# Shaping a nanobody against UPF0225 protein A2512_02655

The starting design is a 119-residue nanobody that rests its binding loops against the strands and neighbouring helices of a bacterial target, UPF0225 protein A2512_02655.

Target sequence: MSKKEKVGLCPCGTGLKFAECCGPFLEGSQLAPTAEALMRSRYTAFAVQNVPYLLRSWHRRTRPADLDLDDQAGFVWHGIEVLETEGGGQGEQNGVVEFAANFSGHGQEHRLHERAQFVCEEGQWLYVDGKVNPGRVPVTSEKIGRNEPCPCGSGKKYKKCCQPG

Starting nanobody: QVQLVESGGGLVQAGGSLRLSCGASGTTDIFILAGWYRQASGKQRELVASILFDDGTNYADSVKGRFTISRDNAKNTVYLQMNSLKPEDTAVYYCKATEGLFSSGSAYWGQGTQVTVSS

Co-folded model of the target and the binder:
Amino acid sequence: MSKKEKVGLCPCGTGLKFAECCGPFLEGSQLAPTAEALMRSRYTAFAVQNVPYLLRSWHRRTRPADLDLDDQAGFVWHGIEVLETEGGGQGEQNGVVEFAANFSGHGQEHRLHERAQFVCEEGQWLYVDGKVNPGRVPVTSEKIGRNEPCPCGSGKKYKKCCQPG
Amino acid sequence: QVQLVESGGGLVQAGGSLRLSCGASGTTDIFILAGWYRQASGKQRELVASILFDDGTNYADSVKGRFTISRDNAKNTVYLQMNSLKPEDTAVYYCKATEGLFSSGSAYWGQGTQVTVSS
Repeated sequence: MSKKEKVGLCPCGTGLKFAECCGPFLEGSQLAPTAEALMRSRYTAFAVQNVPYLLRSWHRRTRPADLDLDDQAGFVWHGIEVLETEGGGQGEQNGVVEFAANFSGHGQEHRLHERAQFVCEEGQWLYVDGKVNPGRVPVTSEKIGRNEPCPCGSGKKYKKCCQPG
Repeated sequence: QVQLVESGGGLVQAGGSLRLSCGASGTTDIFILAGWYRQASGKQRELVASILFDDGTNYADSVKGRFTISRDNAKNTVYLQMNSLKPEDTAVYYCKATEGLFSSGSAYWGQGTQVTVSS
């Protein structure tokens, strides 16, 4: 178990300690019991760069041969918000999790909405695929980041820092 | 099946310009993250520039100030304007695009287009 995986609260945003949330799933001592639990564990795995977990929790039909995250290397993930689930409960065979992910990348703040599909095979929830809808945001408690480009190709720094929209 | 097709490569003298285009067929989804990679003969493929769905951009230090990535979401097309070209920019340029950040099935690569910069 890496030193990063023992630090503080779980990156997935439940407010629980890592060891009491996604830790057992990433370590392999437990299987995620629901589609939502799997989705949160995969987000945590992206945040701590646990590629083996990402690959083994991916359905074989959609699993990449390798996973290249170079174009995301500078991203900082600020949390994930589960918006809705359809099925995906313990003992079920299919599930959908809709979520929003907030992150900083390319000198700006971004928010993505994704609807992800999961199946349970032989007691193991597996990620299948997802569809992203980047303009869709629940407006309950968070402001939407503005969709403004930084100066293209000029190499200019953020003169005014990314601001929540 | 989504297919990316690059165009705009060719032979150009040092100091010249080229504009690469990467068009997509087989989908109407907006790419969340797209970019250009290049691979010179005998070298590893390297990220040159990338652009997010909301036009946030990133550039390799070697091309900063000379190259500009942009996108046209209505045409599902990504562009790379290459100015002040140098012989070391000679490479096959590949377009990569994804429909999500967590999905392998939405990551697509083009076949590549050759850019040759003569001194």

Numbering is sequential along each chain. In the nanobody's CDR3, Leu101 and Phe102 settle into an aromatic patch formed by target Tyr43, Phe46, Phe75, Trp77, Phe99 and Phe103. CDR2 gathers around target His106 and His110, while binder Asp29 and Lys96 form salt bridges with target Lys131 and Asp71, respectively.

All structures and binding effects here come from computation, not measurement. Each variant is built on, and compared with, the best design so far, called the parent sequence.

## L101F + G105D

What do a phenylalanine and an aspartate do in CDR3? They are predicted to destabilize the complex. Binder Phe101 keeps the leucine's hydrophobic neighbours, but its backbone hydrogen bond moves from target Gln72 to Glu114. Binder Gly105 grazes target Thr62, whereas Asp105 finds no lasting partner. The ring may fit less comfortably, though either mutation could be responsible.

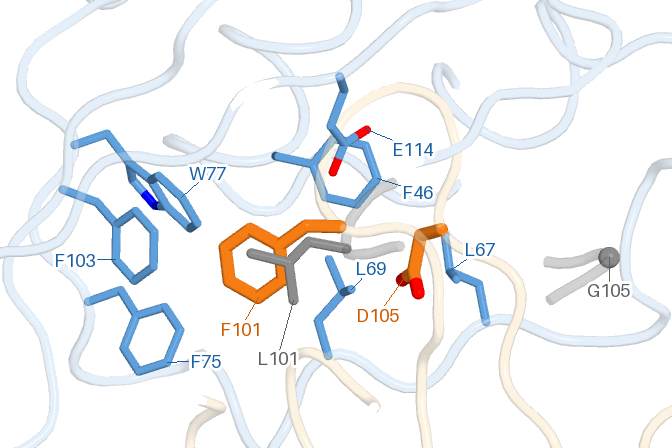
L101F + G105D near target Phe75, Trp77 and Glu114, with old side chains gray, new ones orange and target residues blue. Dashes in these pictures mark polar contacts in a single prediction; a bond that most other predictions lack is treated as absent in the text.

## D54N + G56Y + L101Y + F102I

Can CDR2 and CDR3 each take two substitutions? These four are expected to reduce affinity sharply. The parent's Leu101 and Phe102, which cover the target's aromatic patch, are both replaced. No reliable binding arrangement emerges, so there are no new contacts to explain the loss.

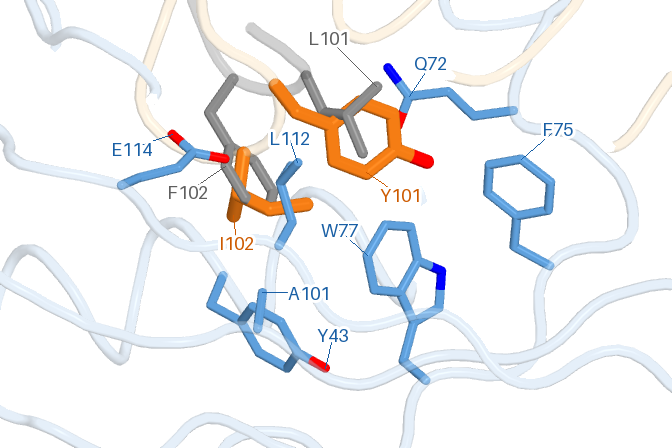
F102I + L101Y with target Tyr43, Phe75 and Trp77.

## D29S + I32E

What if CDR1's negative charge moves from position 29 to 32? Predicted binding is essentially unchanged. Binder Ser29 gives up the salt bridge to target Lys131. Glu32 still lies against target Leu112 and Val132, as the isoleucine does, but sits near the like-charged Glu114. The nanobody shifts and its Phe102 gains contact with target Leu112, which may compensate. Neither mutation is kept.

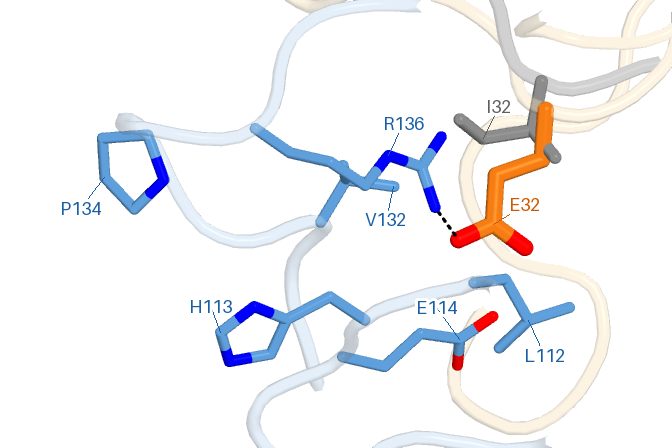
I32E with target Leu112, Glu114 and Val132.

## S50N + K96F

How does the design respond to asparagine at 50 and phenylalanine at 96? The predicted effect is negative. Binder Asn50 preserves the hydrogen bond to target His106, but Phe96 only brushes target Asp71, and the nanobody moves. The lost lysine salt bridge is the likelier cause, since a neutral ring cannot balance a carboxylate.

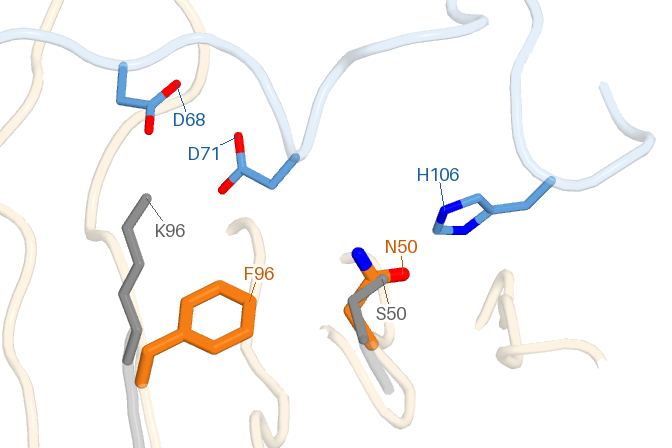
S50N + K96F with target Asp68, Asp71 and His106.

## D54S + G100V + L101W + F102W

What happens with two tryptophans and a valine in CDR3, plus serine at 54? The set is predicted to diminish binding greatly. Both tryptophans reach the aromatic patch, and binder Val100 leans on target Val132. However, position 54 loses its hydrogen bond to target His110, and binder Asp29 loses its salt bridge. The larger rings may also strain the fit, though their contacts alone do not show this.

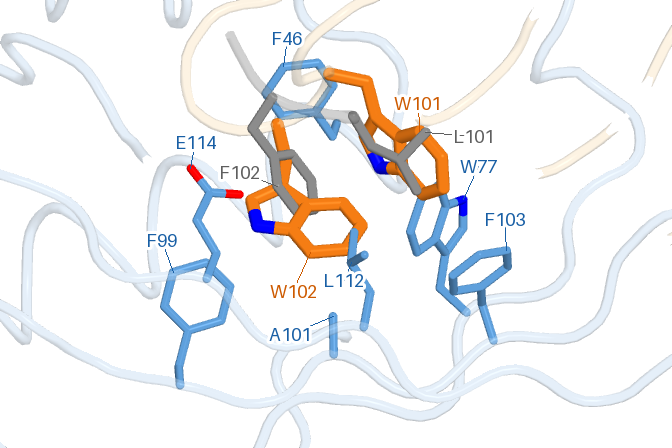
F102W + L101W with target Phe46, Trp77, Phe99 and Phe103.

## L33R + L52I + D55I + F102M

How do an arginine, two isoleucines and a methionine fare? They are predicted to destabilize the complex severely. Binder Arg33 turns a packing contact with target Asp71 into a salt bridge, but the nanobody repositions. Its Ile52 leaves target His106 and His110 for Trp77 and Phe103, its Ser50 loses the His106 hydrogen bond, and its Met102 lacks the phenylalanine's contact with Trp77. The new charge pair apparently cannot offset this rearrangement.

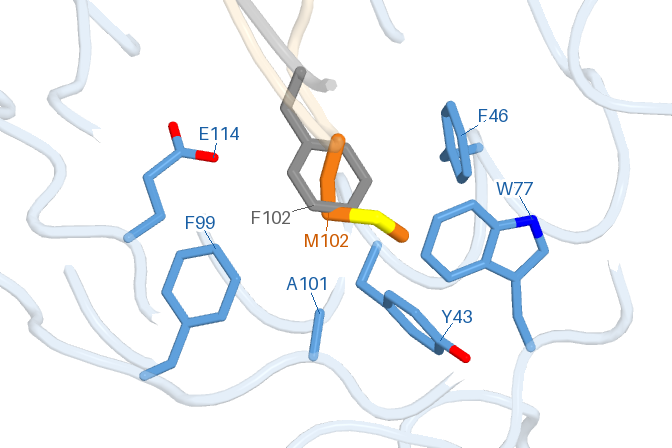
F102M with target Tyr43, Phe46, Trp77 and Phe99.

## S50K + G56D + L101T + F102Y

What about adding charges to CDR2 and hydroxyl groups to CDR3? The predicted effect is strongly negative. The variant has no dependable modelled placement, so its contacts are unknown. One plausible cost is that binder Thr101 and Tyr102 bring polar groups to a patch the parent covers with pure hydrocarbon.

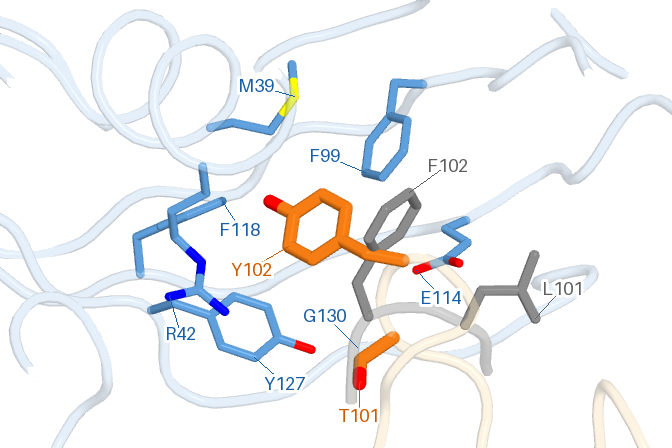
F102Y + L101T with target Met39, Arg42, Phe99 and Glu114.

## S50L + D54S

Does CDR2 accommodate leucine at 50 and serine at 54? The pair is expected to reduce affinity. In the parent, these positions hydrogen-bond to target His106 and His110. Binder Leu50 instead rests against target Asp71, while Ser54 bonds to target Gln108. The new contacts seem a poor trade for the histidine bonds.

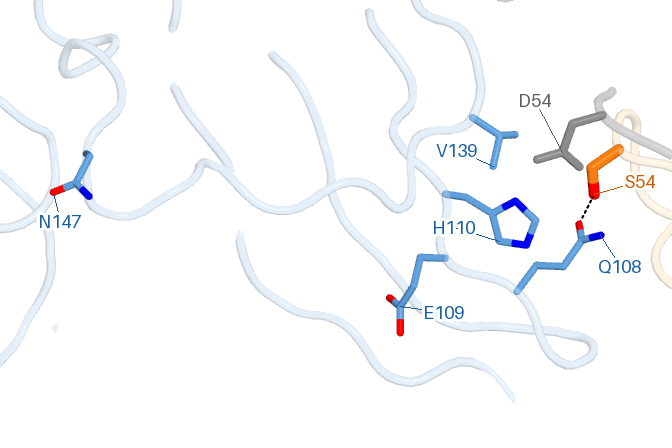
D54S with target Gln108, Glu109 and His110.

## Y59R + G100P

What follows from arginine at 59 and proline at 100? Together they are predicted to diminish binding. Binder position 59 has no lasting target contact either way, while Pro100 presses on target Val132, which glycine only skims. The nanobody shifts, and its Leu101 loses target Phe75 and the hydrogen bond to Gln72. Proline's constrained backbone may be reshaping the loop.

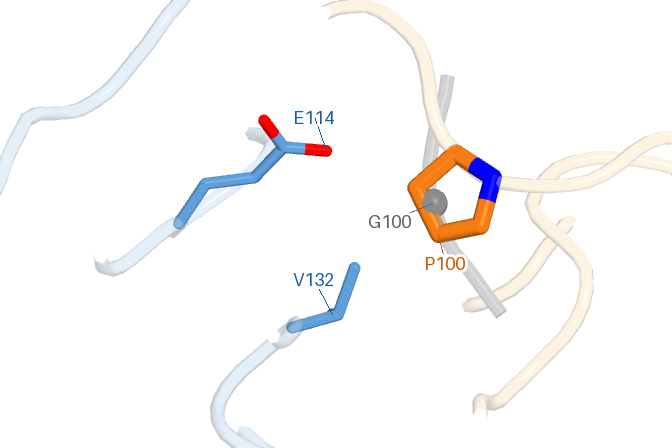
G100P with target Glu114 and Val132.

## D55S + E99L

What comes of removing two acidic side chains? The predicted effect is neutral. Binder position 55 swaps a glancing contact with target Asn147 for one with Gln108, and position 99 stays at the fringe of target Val132. Neither acid appears to contribute much, and the parent sequence stays as it is.

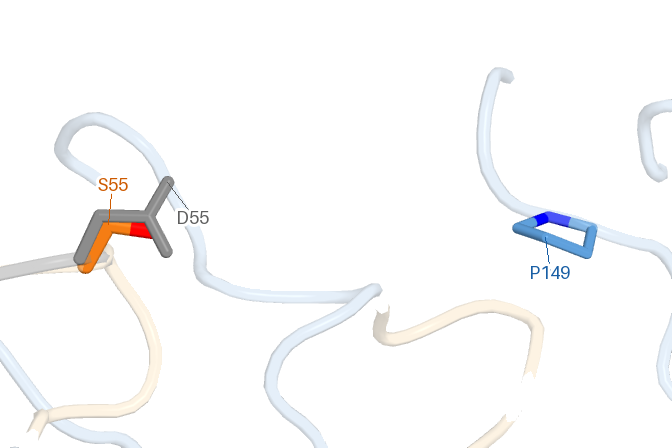
D55S with target Pro149.

## D29W + S50G + D54E + G100K

What if all three loops change at once? These mutations are expected to reduce affinity substantially. Binder Lys100 gains a salt bridge to target Asp129 and a hydrogen bond to the Gly130 backbone. But the nanobody shifts, its Trp29 and Glu54 find no lasting partners, and its Gly50 only grazes target His106. Losing the bonds to target Lys131, His106 and His110 probably outweighs the lysine's gains.

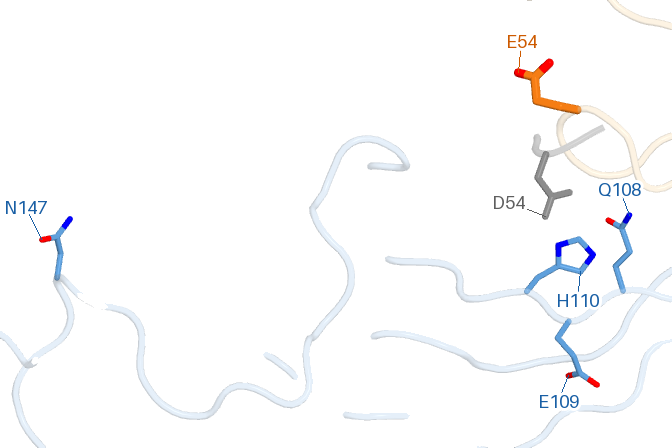
D54E with target Gln108, Glu109 and His110.

## G56S + S106H

What do serine at 56 and histidine at 106 bring? They are predicted to stabilize the complex. Where binder Gly56 hardly meets the target, Ser56 nestles against target His106 and makes a backbone hydrogen bond to it. The binder's own new His106, like the serine before it, has no regular partner.

In the framework, Tyr37 gains a hydrogen bond to the backbone of target Asp71 and Trp109 meets target Asp68, although binder Asp29 loses its salt bridge. A closer CDR2 fit may explain the gain. Both mutations enter the parent sequence.

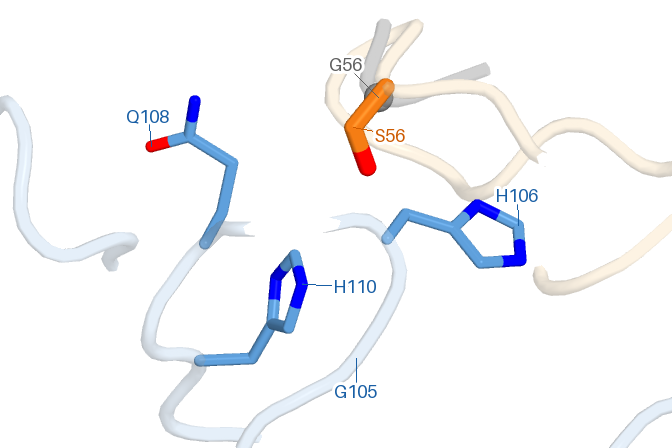
G56S with target Gly105, His106, Gln108 and His110.

## L33R + S50Y + D54R + S103T

How do two arginines, a tyrosine and a threonine suit the new parent? They are predicted to diminish binding steeply. In the parent, Leu33 touches target Asp71, while Ser50 and Ser103 hydrogen-bond to target His106 and Glu114, respectively. Bulkier replacements may crowd these sites, but the modelled arrangement is too uncertain to show a cause.

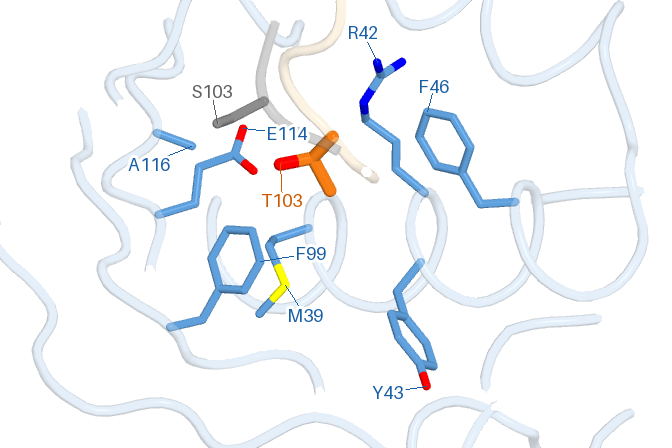
S103T with target Arg42, Tyr43, Phe99 and Glu114.

## S104G + G105Q

What happens with glycine at 104 and glutamine at 105? The pair is expected to enhance affinity. Binder Gly105 merely skims the target, but Gln105 lies against target Trp58 and hydrogen-bonds to Asp129 and the Val128 backbone. Its amide suits these oxygen acceptors, and the flexible Gly104, itself hardly in contact, may help it reach them. Binder Asp29 regains its salt bridge, while Ser103 loses its bond to target Glu114. Both mutations are carried forward.

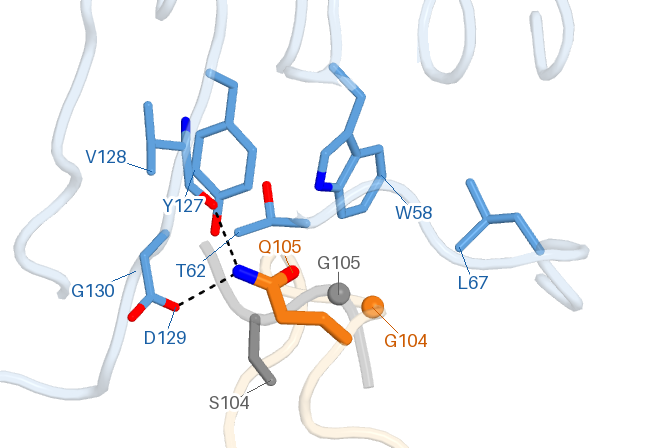
G105Q + S104G with target Trp58, Val128 and Asp129.

## F53W + T98S + E99L + S103N

How does tryptophan at 53 combine with three CDR3 changes? The set is predicted to boost binding. Binder Trp53 keeps the phenylalanine's contacts with target His110 and Leu112, and trades Val139 for Phe103 and Pro134. Binder Asn103 turns a light touch on target Gly130 into a hydrogen bond to its backbone. Positions 98 and 99 remain peripheral, so the broader ring and new bond are the likelier contributors, though neither is tested alone. All four join the parent sequence.

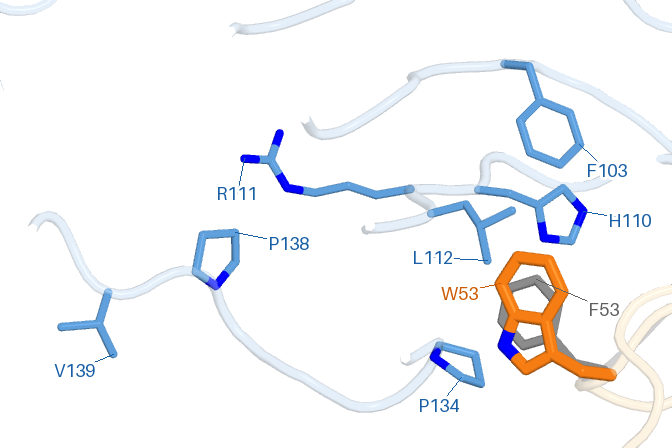
F53W with target Phe103, His110, Leu112 and Pro134.

## L52Y + S56N

What do tyrosine and asparagine do in CDR2? They are predicted to destabilize the complex greatly. Binder Tyr52 keeps the leucine's neighbours and adds a hydrogen bond to target His106. However, binder positions 50 and 56 both lose their bonds to that histidine, and framework Tyr37 loses its bond to target Asp68. The larger side chains seem to upset a closely fitted network.

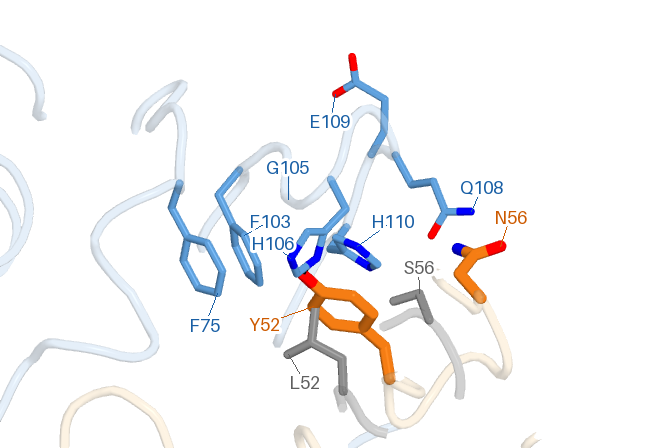
L52Y + S56N with target Phe75, His106, Gln108 and His110.

## L33Y + N58L + F102V + H106N

Where do these four mutations, spread across the loops, lead? The predicted effect is strongly negative. Binder Tyr33 and Leu58 keep their predecessors' partners, but Val102 no longer reaches target Phe46 or Ala101. Binder Asn106 also drops the hydrogen bond that the parent's histidine now makes to target Asp129. The nanobody shifts and loses hydrogen bonds to target Asp68. Valine may be too small for the aromatic patch, though its share of the loss is uncertain.

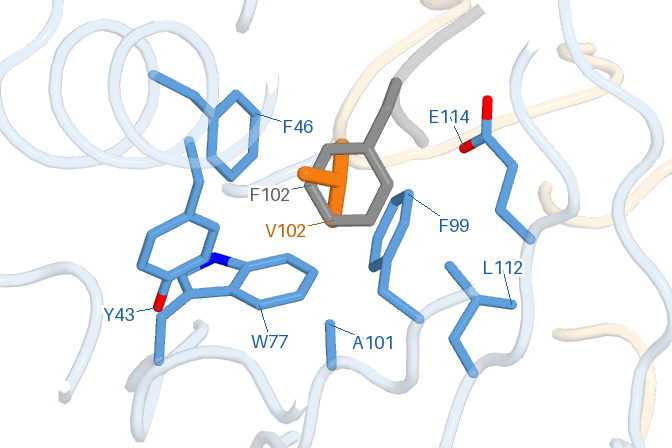
F102V with target Tyr43, Phe46, Trp77 and Ala101.

## The resulting design

The best design overall carries F53W + G56S + T98S + E99L + S103N + S104G + G105Q + S106H, and is predicted to bind far better than the starting nanobody.

Final nanobody: QVQLVESGGGLVQAGGSLRLSCGASGTTDIFILAGWYRQASGKQRELVASILWDDSTNYADSVKGRFTISRDNAKNTVYLQMNSLKPEDTAVYYCKASLGLFNGQHAYWGQGTQVTVSS

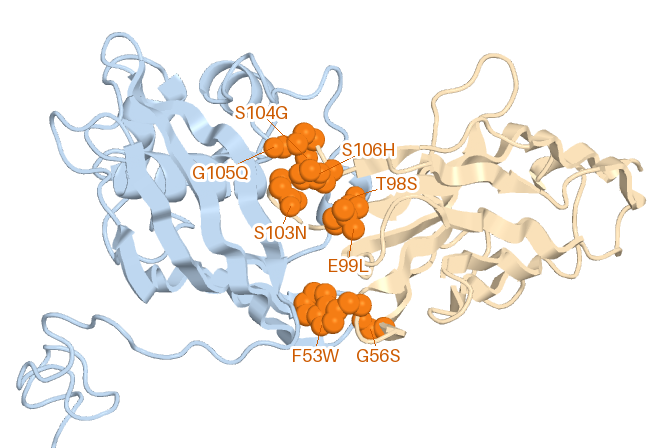
The whole final complex, with the target pale blue, the binder pale orange and side chains that differ from the start as orange spheres.

## What this target wants from a binder

The predictions favor a hydrophobic core of binder Leu101 and Phe102 on the aromatic patch, flanked by Leu52 and a broad ring at 53. Around target His106, they favor small polar residues, Ser50 and Ser56. Target Asp68 and Asp71 suit a positive charge at binder position 96, supported by framework Tyr37 and Arg45. Along target Val128 to Gly130, hydrogen-bonding side chains are preferred: binder Asn103, Gln105 and His106.

The predictions argue against replacing binder Leu101 or Phe102, enlarging the residues around target His106, removing the charge at 96 or giving Gly100 a side chain. Each of those changes comes bundled with others, so these cautions are inferences from the variants as a whole.